Fitting a Nanobody to a Ubiquitin-Like Domain

A surface that mixes hydrophobic side chains with lysines and carboxylates poses a chemical problem: a binder must cover the nonpolar groups while leaving each charge access to water or a polar partner. Here that surface belongs to a ubiquitin-like domain-containing protein from Bdelloidea, and the binder is a nanobody. All structures and effects on binding described here are computed by a predictive model, not measured at the bench.

Target sequence: MVKVWVQCDKNTSEKIKIGPDSDIDDLKQKIFGKADKGKYQATYKGHVLRPSAKVPQDTTDETSIIFSKIGDGPTPGL

Starting nanobody: QVQLVESGGGLVQAGGSLRLSCTASGYDFKFSAMAWYRQAPGKERELVAAIFILGHTKYADSVKGRFTISRDNTKNTVSLQMDSLKPEDTAVYYCNANDYSLDTGKEYNFWGQGTQVTVSS

Folding the sequences together gives this model.
Amino acid sequence: MVKVWVQCDKNTSEKIKIGPDSDIDDLKQKIFGKADKGKYQATYKGHVLRPSAKVPQDTTDETSIIFSKIGDGPTPGL
Amino acid sequence: QVQLVESGGGLVQAGGSLRLSCTASGYDFKFSAMAWYRQAPGKERELVAAIFILGHTKYADSVKGRFTISRDNTKNTVSLQMDSLKPEDTAVYYCNANDYSLDTGKEYNFWGQGTQVTVSS
């Protein structure tokens, strides 16, 4: 397990544990859930990370993976 | 081993409030998404609200603005504040823990036994 610094929804950076082979899709599912993960985009050091990209292992509280909502859509049903 | 224990259900008049609580044990609480589901007689179980490990929340449209989910990782509790209750909210409410394991890539779900909420008109 490794630790990664993330920031979402204008919150402060938070540290979470991930597997060494985790990708951005796995991280989104952990943070936002399976239904909502597709509504968010990950950026790191100014670059968009694709869902299949491995989670960067050099994050810090000052340089974190930033998740932002791709748009204000209606919440999916149950 | 994993245990989820709900409390706070009861009978309340329409327009009233209740607060449900769920205490969890036997797993790493802070690393699981937590949710409340409900099931009325003759209906399928439905998601009411969920809260994920960093505080992202999700609500059913029918409860938005009336219900608030929260978690306390120091007490291993998830709570549902239910305000402006309607007869249509009458159901058994179930606590759920969803653990998406980053080690196995699998989802694991654990359920409480439920607590009855009855809203009279």

Numbering runs sequentially along each chain, not by an antibody scheme. Each variant is compared with the parent sequence, the best design up to that point.

The substitution L102Q alters a leucine in the binder's CDR3 loop that rests against target Ile18 and Asp26. The result is a predicted loss. Gln102 keeps only Asp26, although binder Phe31 picks up target Ile16. A polar amide is probably a poorer partner than leucine for Ile18.

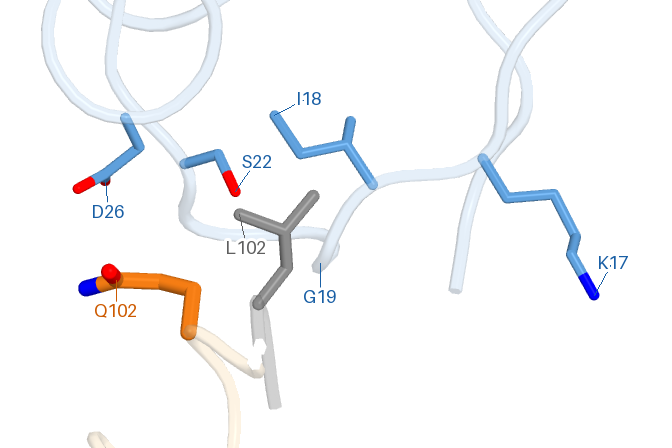
L102Q near target Ile18 and Asp26, with the old side chain gray, the new one orange and target residues blue. The close-ups each come from a single predicted structure, whose polar contacts are dashed; the text counts only contacts that most of the models share.

L102I replaces the same leucine with its isomer, and comes out behind in the prediction. Ile102 touches target Ser22 and Asp26 but misses Ile18. Hydrophobicity alone seems insufficient, since branching closer to the backbone changes where the side chain reaches.

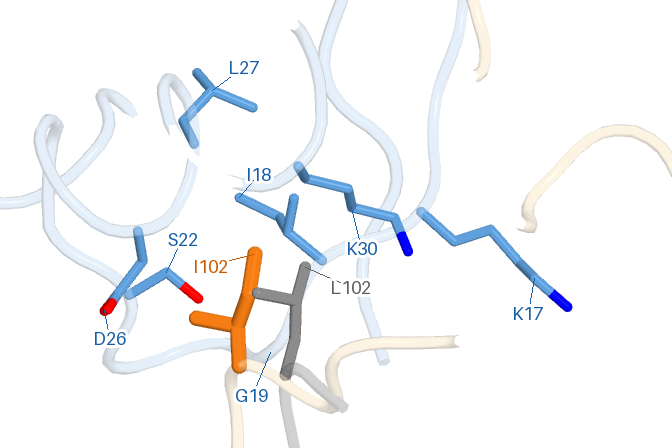
L102I beside target Ile18, Ser22 and Asp26.

In CDR2, F52Y+L54F changes Phe52, which covers target Ile31, Phe32 and Gly33, and Leu54, which meets target Glu14 and Ile31. The prediction is essentially level, so the parent sequence stays. Both new rings keep the old contacts, and Phe54 adds target Val6. There appears to be room for this pair, but no net reward.

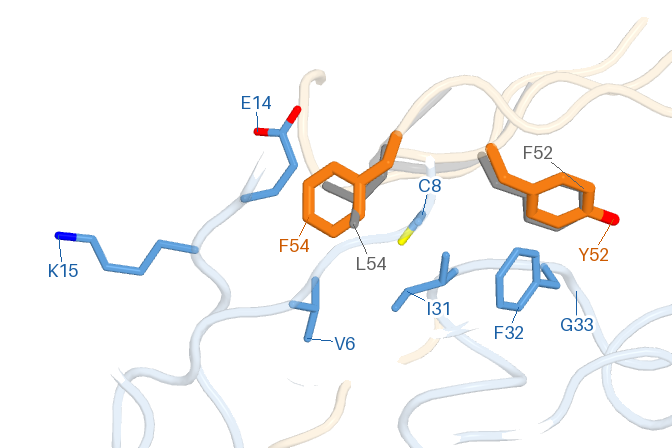
F52Y+L54F with target Val6, Glu14, Ile31 and Phe32.

F52L removes the ring that spans target residues 31 to 33. A predicted loss follows. Leu52 reaches only Phe32, and binder His56 loses its hydrogen bond to target Asp36 and its contact with Tyr40. The smaller side chain probably cannot cover this stretch as a flat ring does.

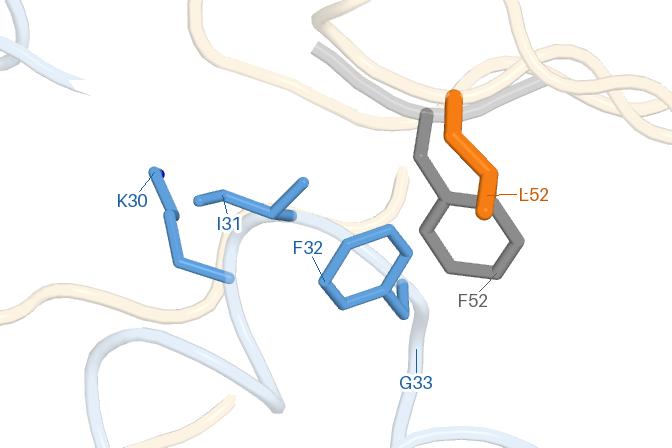
F52L against target Ile31, Phe32 and Gly33.

L102K puts a positive charge in place of the leucine beside target Ile18 and Asp26. This variant falls behind in the prediction. Lys102 forms salt bridges with target Asp23 and Asp26 but leaves Ile18, while binder Tyr100 loses hydrogen bonds to target Asp26 and Lys30. The new ion pairs apparently do not repay what is displaced.

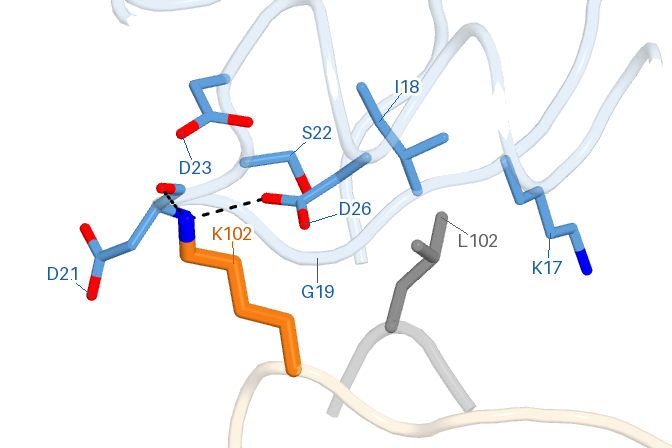
L102K among target Ile18, Asp21, Asp23 and Asp26.

F29N+D103V changes Phe29 in CDR1, which has no steady target contact, and Asp103 in CDR3, which touches target Met1. The pair yields a predicted gain and enters the parent sequence. Asn29 and Val103 both lie against target Lys17. Binder Asp28 gains a salt bridge and a backbone hydrogen bond to that lysine, and binder Lys30 pairs with target Glu14. This added grip on the target strand plausibly outweighs contacts lost by binder Phe31 and Phe52, though neither substitution can be credited alone.

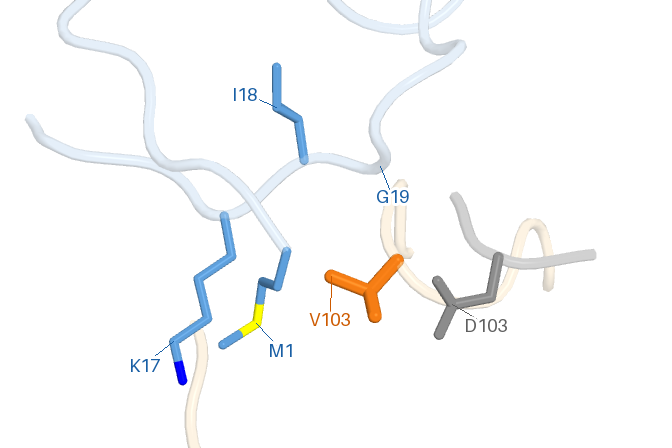
D103V beside target Met1, Lys17 and Ile18.

L54I+Y100R alters Leu54, now nestled among target Val6, Gln7, Cys8, Glu14 and Ile31, and Tyr100, which lies along target Asp26, Gln29 and Lys30. The predicted loss is large. Ile54 gives up Val6, Gln7 and Glu14 while gaining Phe32, and Arg100 only grazes Gln29 and Lys30. Packing thins at both sites, so either could be responsible.

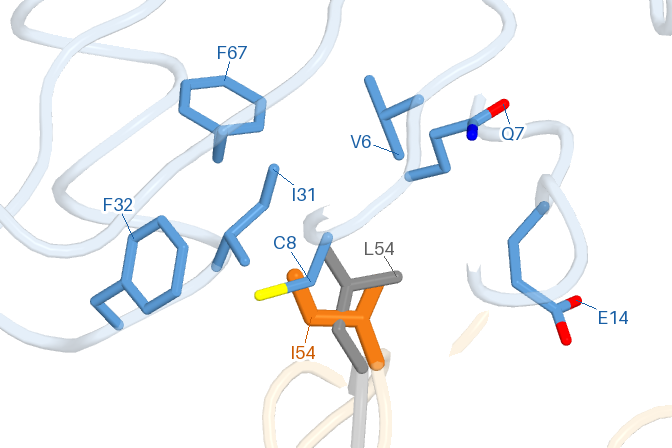
L54I among target Val6, Cys8, Glu14 and Ile31.

S32L+L102N replaces Ser32, which hydrogen-bonds to the backbone of target Lys30, and Leu102, now touching target Ile18, Asp26, Leu27 and Lys30. It comes out far behind in the prediction. Leu32 touches Lys30 but has no hydroxyl to offer, and Asn102 trades nonpolar packing for hydrogen bonds to target Gly19 and Ser22. Other CDR1 hydrogen bonds also disappear. Both positions may have received unsuitable chemistry.

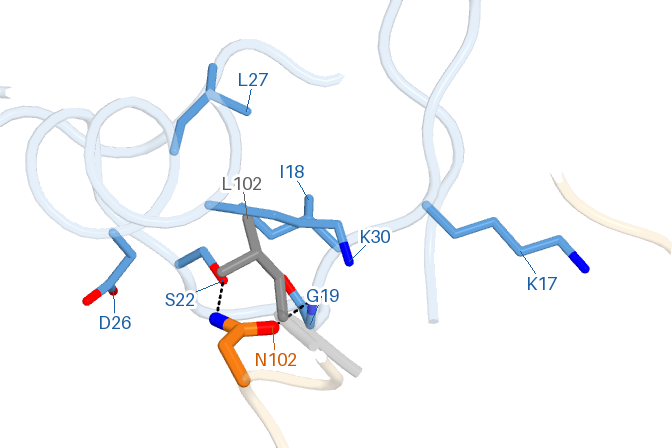
L102N near target Ile18, Gly19 and Ser22.

F52W+D99G enlarges the ring touching target Phe32 and removes the aspartate paired with target Lys30. The model predicts a large loss. Trp52 spreads across target Ile31, Phe32 and Gly33, whereas Gly99 makes no lasting contact. The missing salt bridge and a more flexible loop are plausible causes, but a cost from tryptophan cannot be excluded.

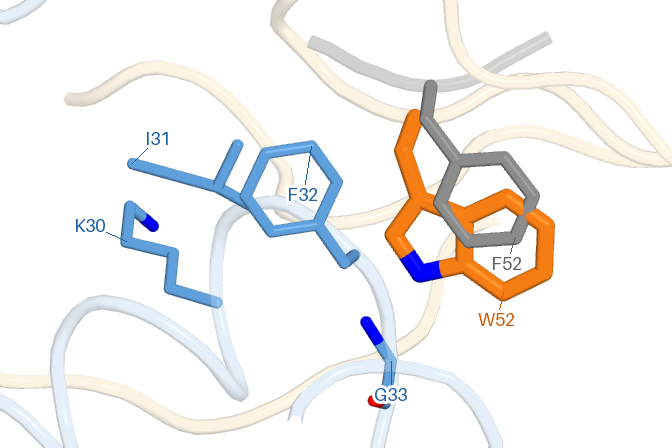
F52W against target Ile31, Phe32 and Gly33.

S32R changes only the serine bonded to the backbone of target Lys30, and lands far behind in the prediction. Arg32 leans on target Lys30 and Gly33 without that bond. Binder Tyr100 loses packing, and binder Lys30 loses its salt bridge to target Glu14. Position 32 appears to need a small hydrogen-bond donor.

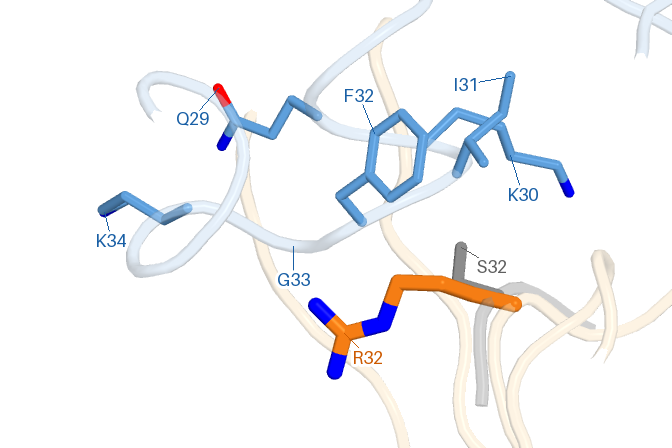
S32R near target Lys30 and Gly33.

Y100H+S101D alters the tyrosine on target Asp26, Gln29 and Lys30, along with a serine that has no steady target partner. It comes out ahead in the prediction and becomes the parent sequence. His100 retains Gln29 and Lys30, Asp101 finds no stable partner, and binder Ile53 shifts from target Ile31 to Lys30. These contacts do not explain the gain.

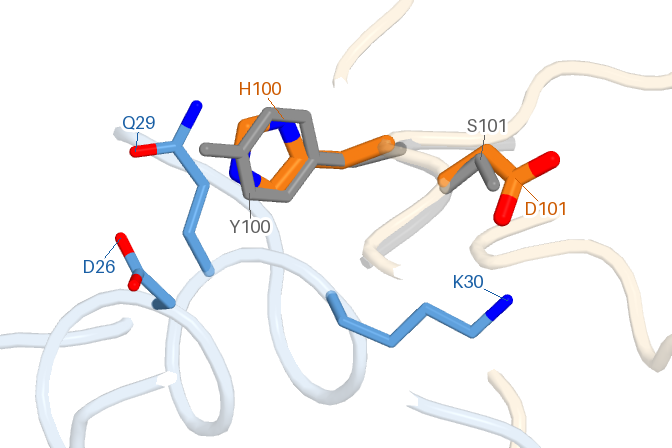
Y100H+S101D with target Asp26, Gln29 and Lys30.

K30T shortens the binder's Lys30, which pairs with target Glu14, hydrogen-bonds to the Lys15 backbone and touches Ile16. Predicted binding is about unchanged, and the substitution is not kept. Thr30 preserves only a hydrogen bond from its backbone to target Lys30, suggesting that the binder lysine's side chain contributes less than its contacts imply.

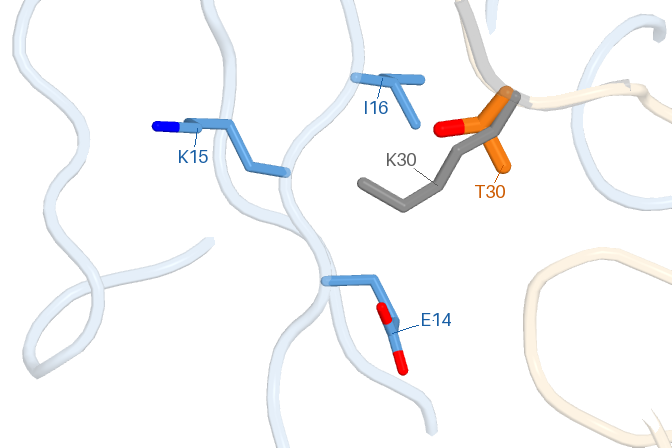
K30T opposite target Glu14, Lys15 and Ile16.

I53W enlarges an isoleucine lying against target Ile16 and Lys30. A large predicted loss results. Trp53 keeps both partners, adds target Ile31 and hydrogen-bonds to Glu14, but binder Asp28 and Asn29 lose their hydrogen bonds to target Lys17. The bulky indole may gain local contacts by pushing CDR1 out of place.

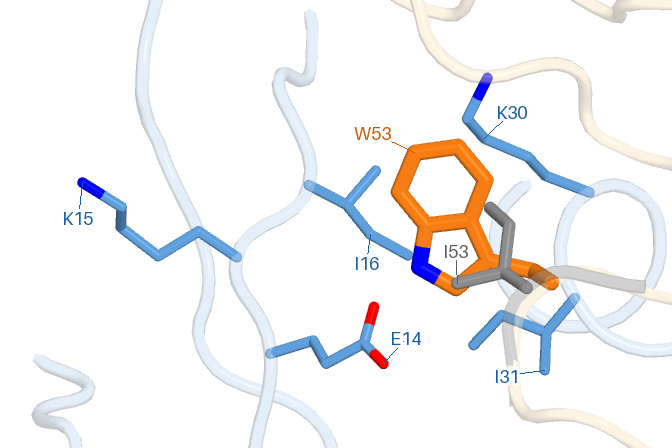
I53W among target Glu14, Ile16, Lys30 and Ile31.

N29F+S32P replaces two side chains that hydrogen-bond to the target backbone, Asn29 at Lys17 and Ser32 at Lys30. The variant comes out far behind in the prediction. Phe29 touches target Lys3, Ile16 and Lys17, and Pro32 touches target Lys30, but both bonds vanish along with others from CDR1. Nonpolar contact seems a poor replacement for this network.

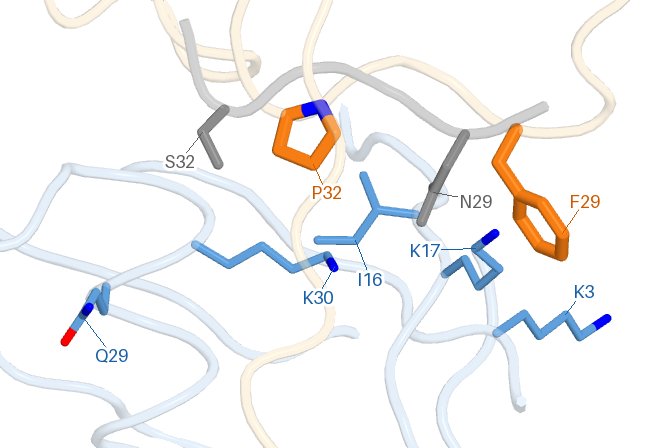
N29F+S32P with target Lys3, Ile16, Lys17 and Lys30.

H56Q exchanges a histidine resting on target Phe32 for glutamine. This brings a predicted gain and is carried into the parent sequence. Gln56 touches the same phenylalanine, so the contacts offer no clear reason for the improvement.

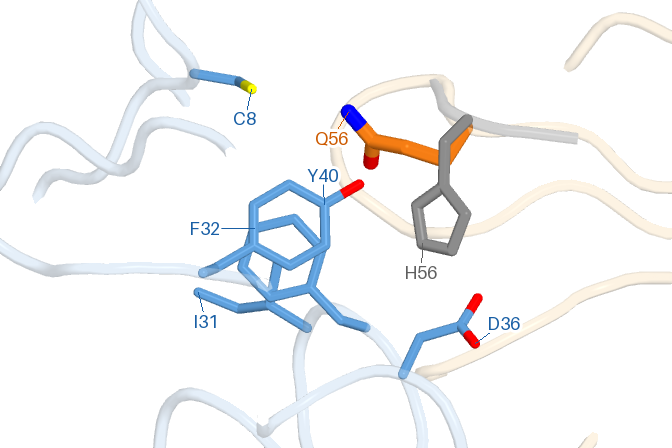
H56Q near target Phe32, Asp36 and Tyr40.

L54P replaces the leucine seated among target Val6, Gln7, Cys8, Glu14 and Ile31. The prediction puts it far behind. Pro54 contacts target Cys8, Ile31 and Phe32 and makes a backbone hydrogen bond to Asn11, but like Ile54 it abandons Val6, Gln7 and Glu14. Shorter reach and a constrained backbone probably both contribute.

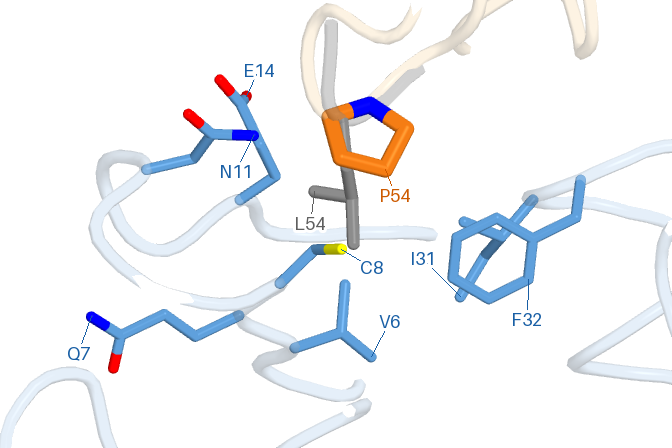
L54P among target Val6, Cys8, Asn11 and Ile31.

The best design overall carries F29N+H56Q+Y100H+S101D+D103V. It comes out far ahead of the starting nanobody in the prediction, and its interface is modelled with confidence.

Final nanobody: QVQLVESGGGLVQAGGSLRLSCTASGYDNKFSAMAWYRQAPGKERELVAAIFILGQTKYADSVKGRFTISRDNTKNTVSLQMDSLKPEDTAVYYCNANDHDLVTGKEYNFWGQGTQVTVSS

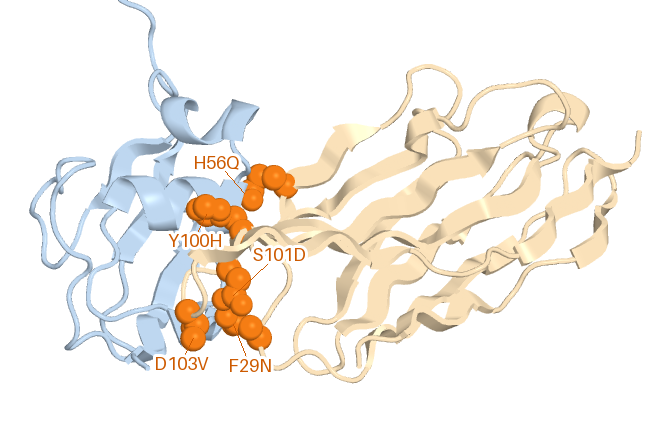
The final complex, with the target pale blue, the binder pale orange and side chains that differ from the start as orange spheres.

The predictions favor a binder that combines closely fitted hydrophobic side chains with hydrogen bonds to the target backbone. Binder Leu102 suits target Ile18, while Leu54 reaches target Val6, Glu14 and Ile31, a role phenylalanine can also fill alongside Tyr52. Binder position 52 favors an aromatic ring at target Phe32, and position 53 does better with isoleucine than with bulky tryptophan.

On the polar side, the modelled interface favors a small Ser32 bonded to the backbone of target Lys30, whose charge is met by binder Asp99. Binder Asn29 and Val103 are favored as a pair around target Lys17. His100 with Asp101, and Gln56 alone, also help in the prediction, for less evident reasons.

The changes to avoid are bulk at binder positions 32 and 53, proline at 54, loss of the ring at 52 and replacement of Leu102. Extra contacts, even salt bridges, bring no predicted benefit when they come at the expense of that leucine's packing or the CDR1 hydrogen bonds to target Lys17.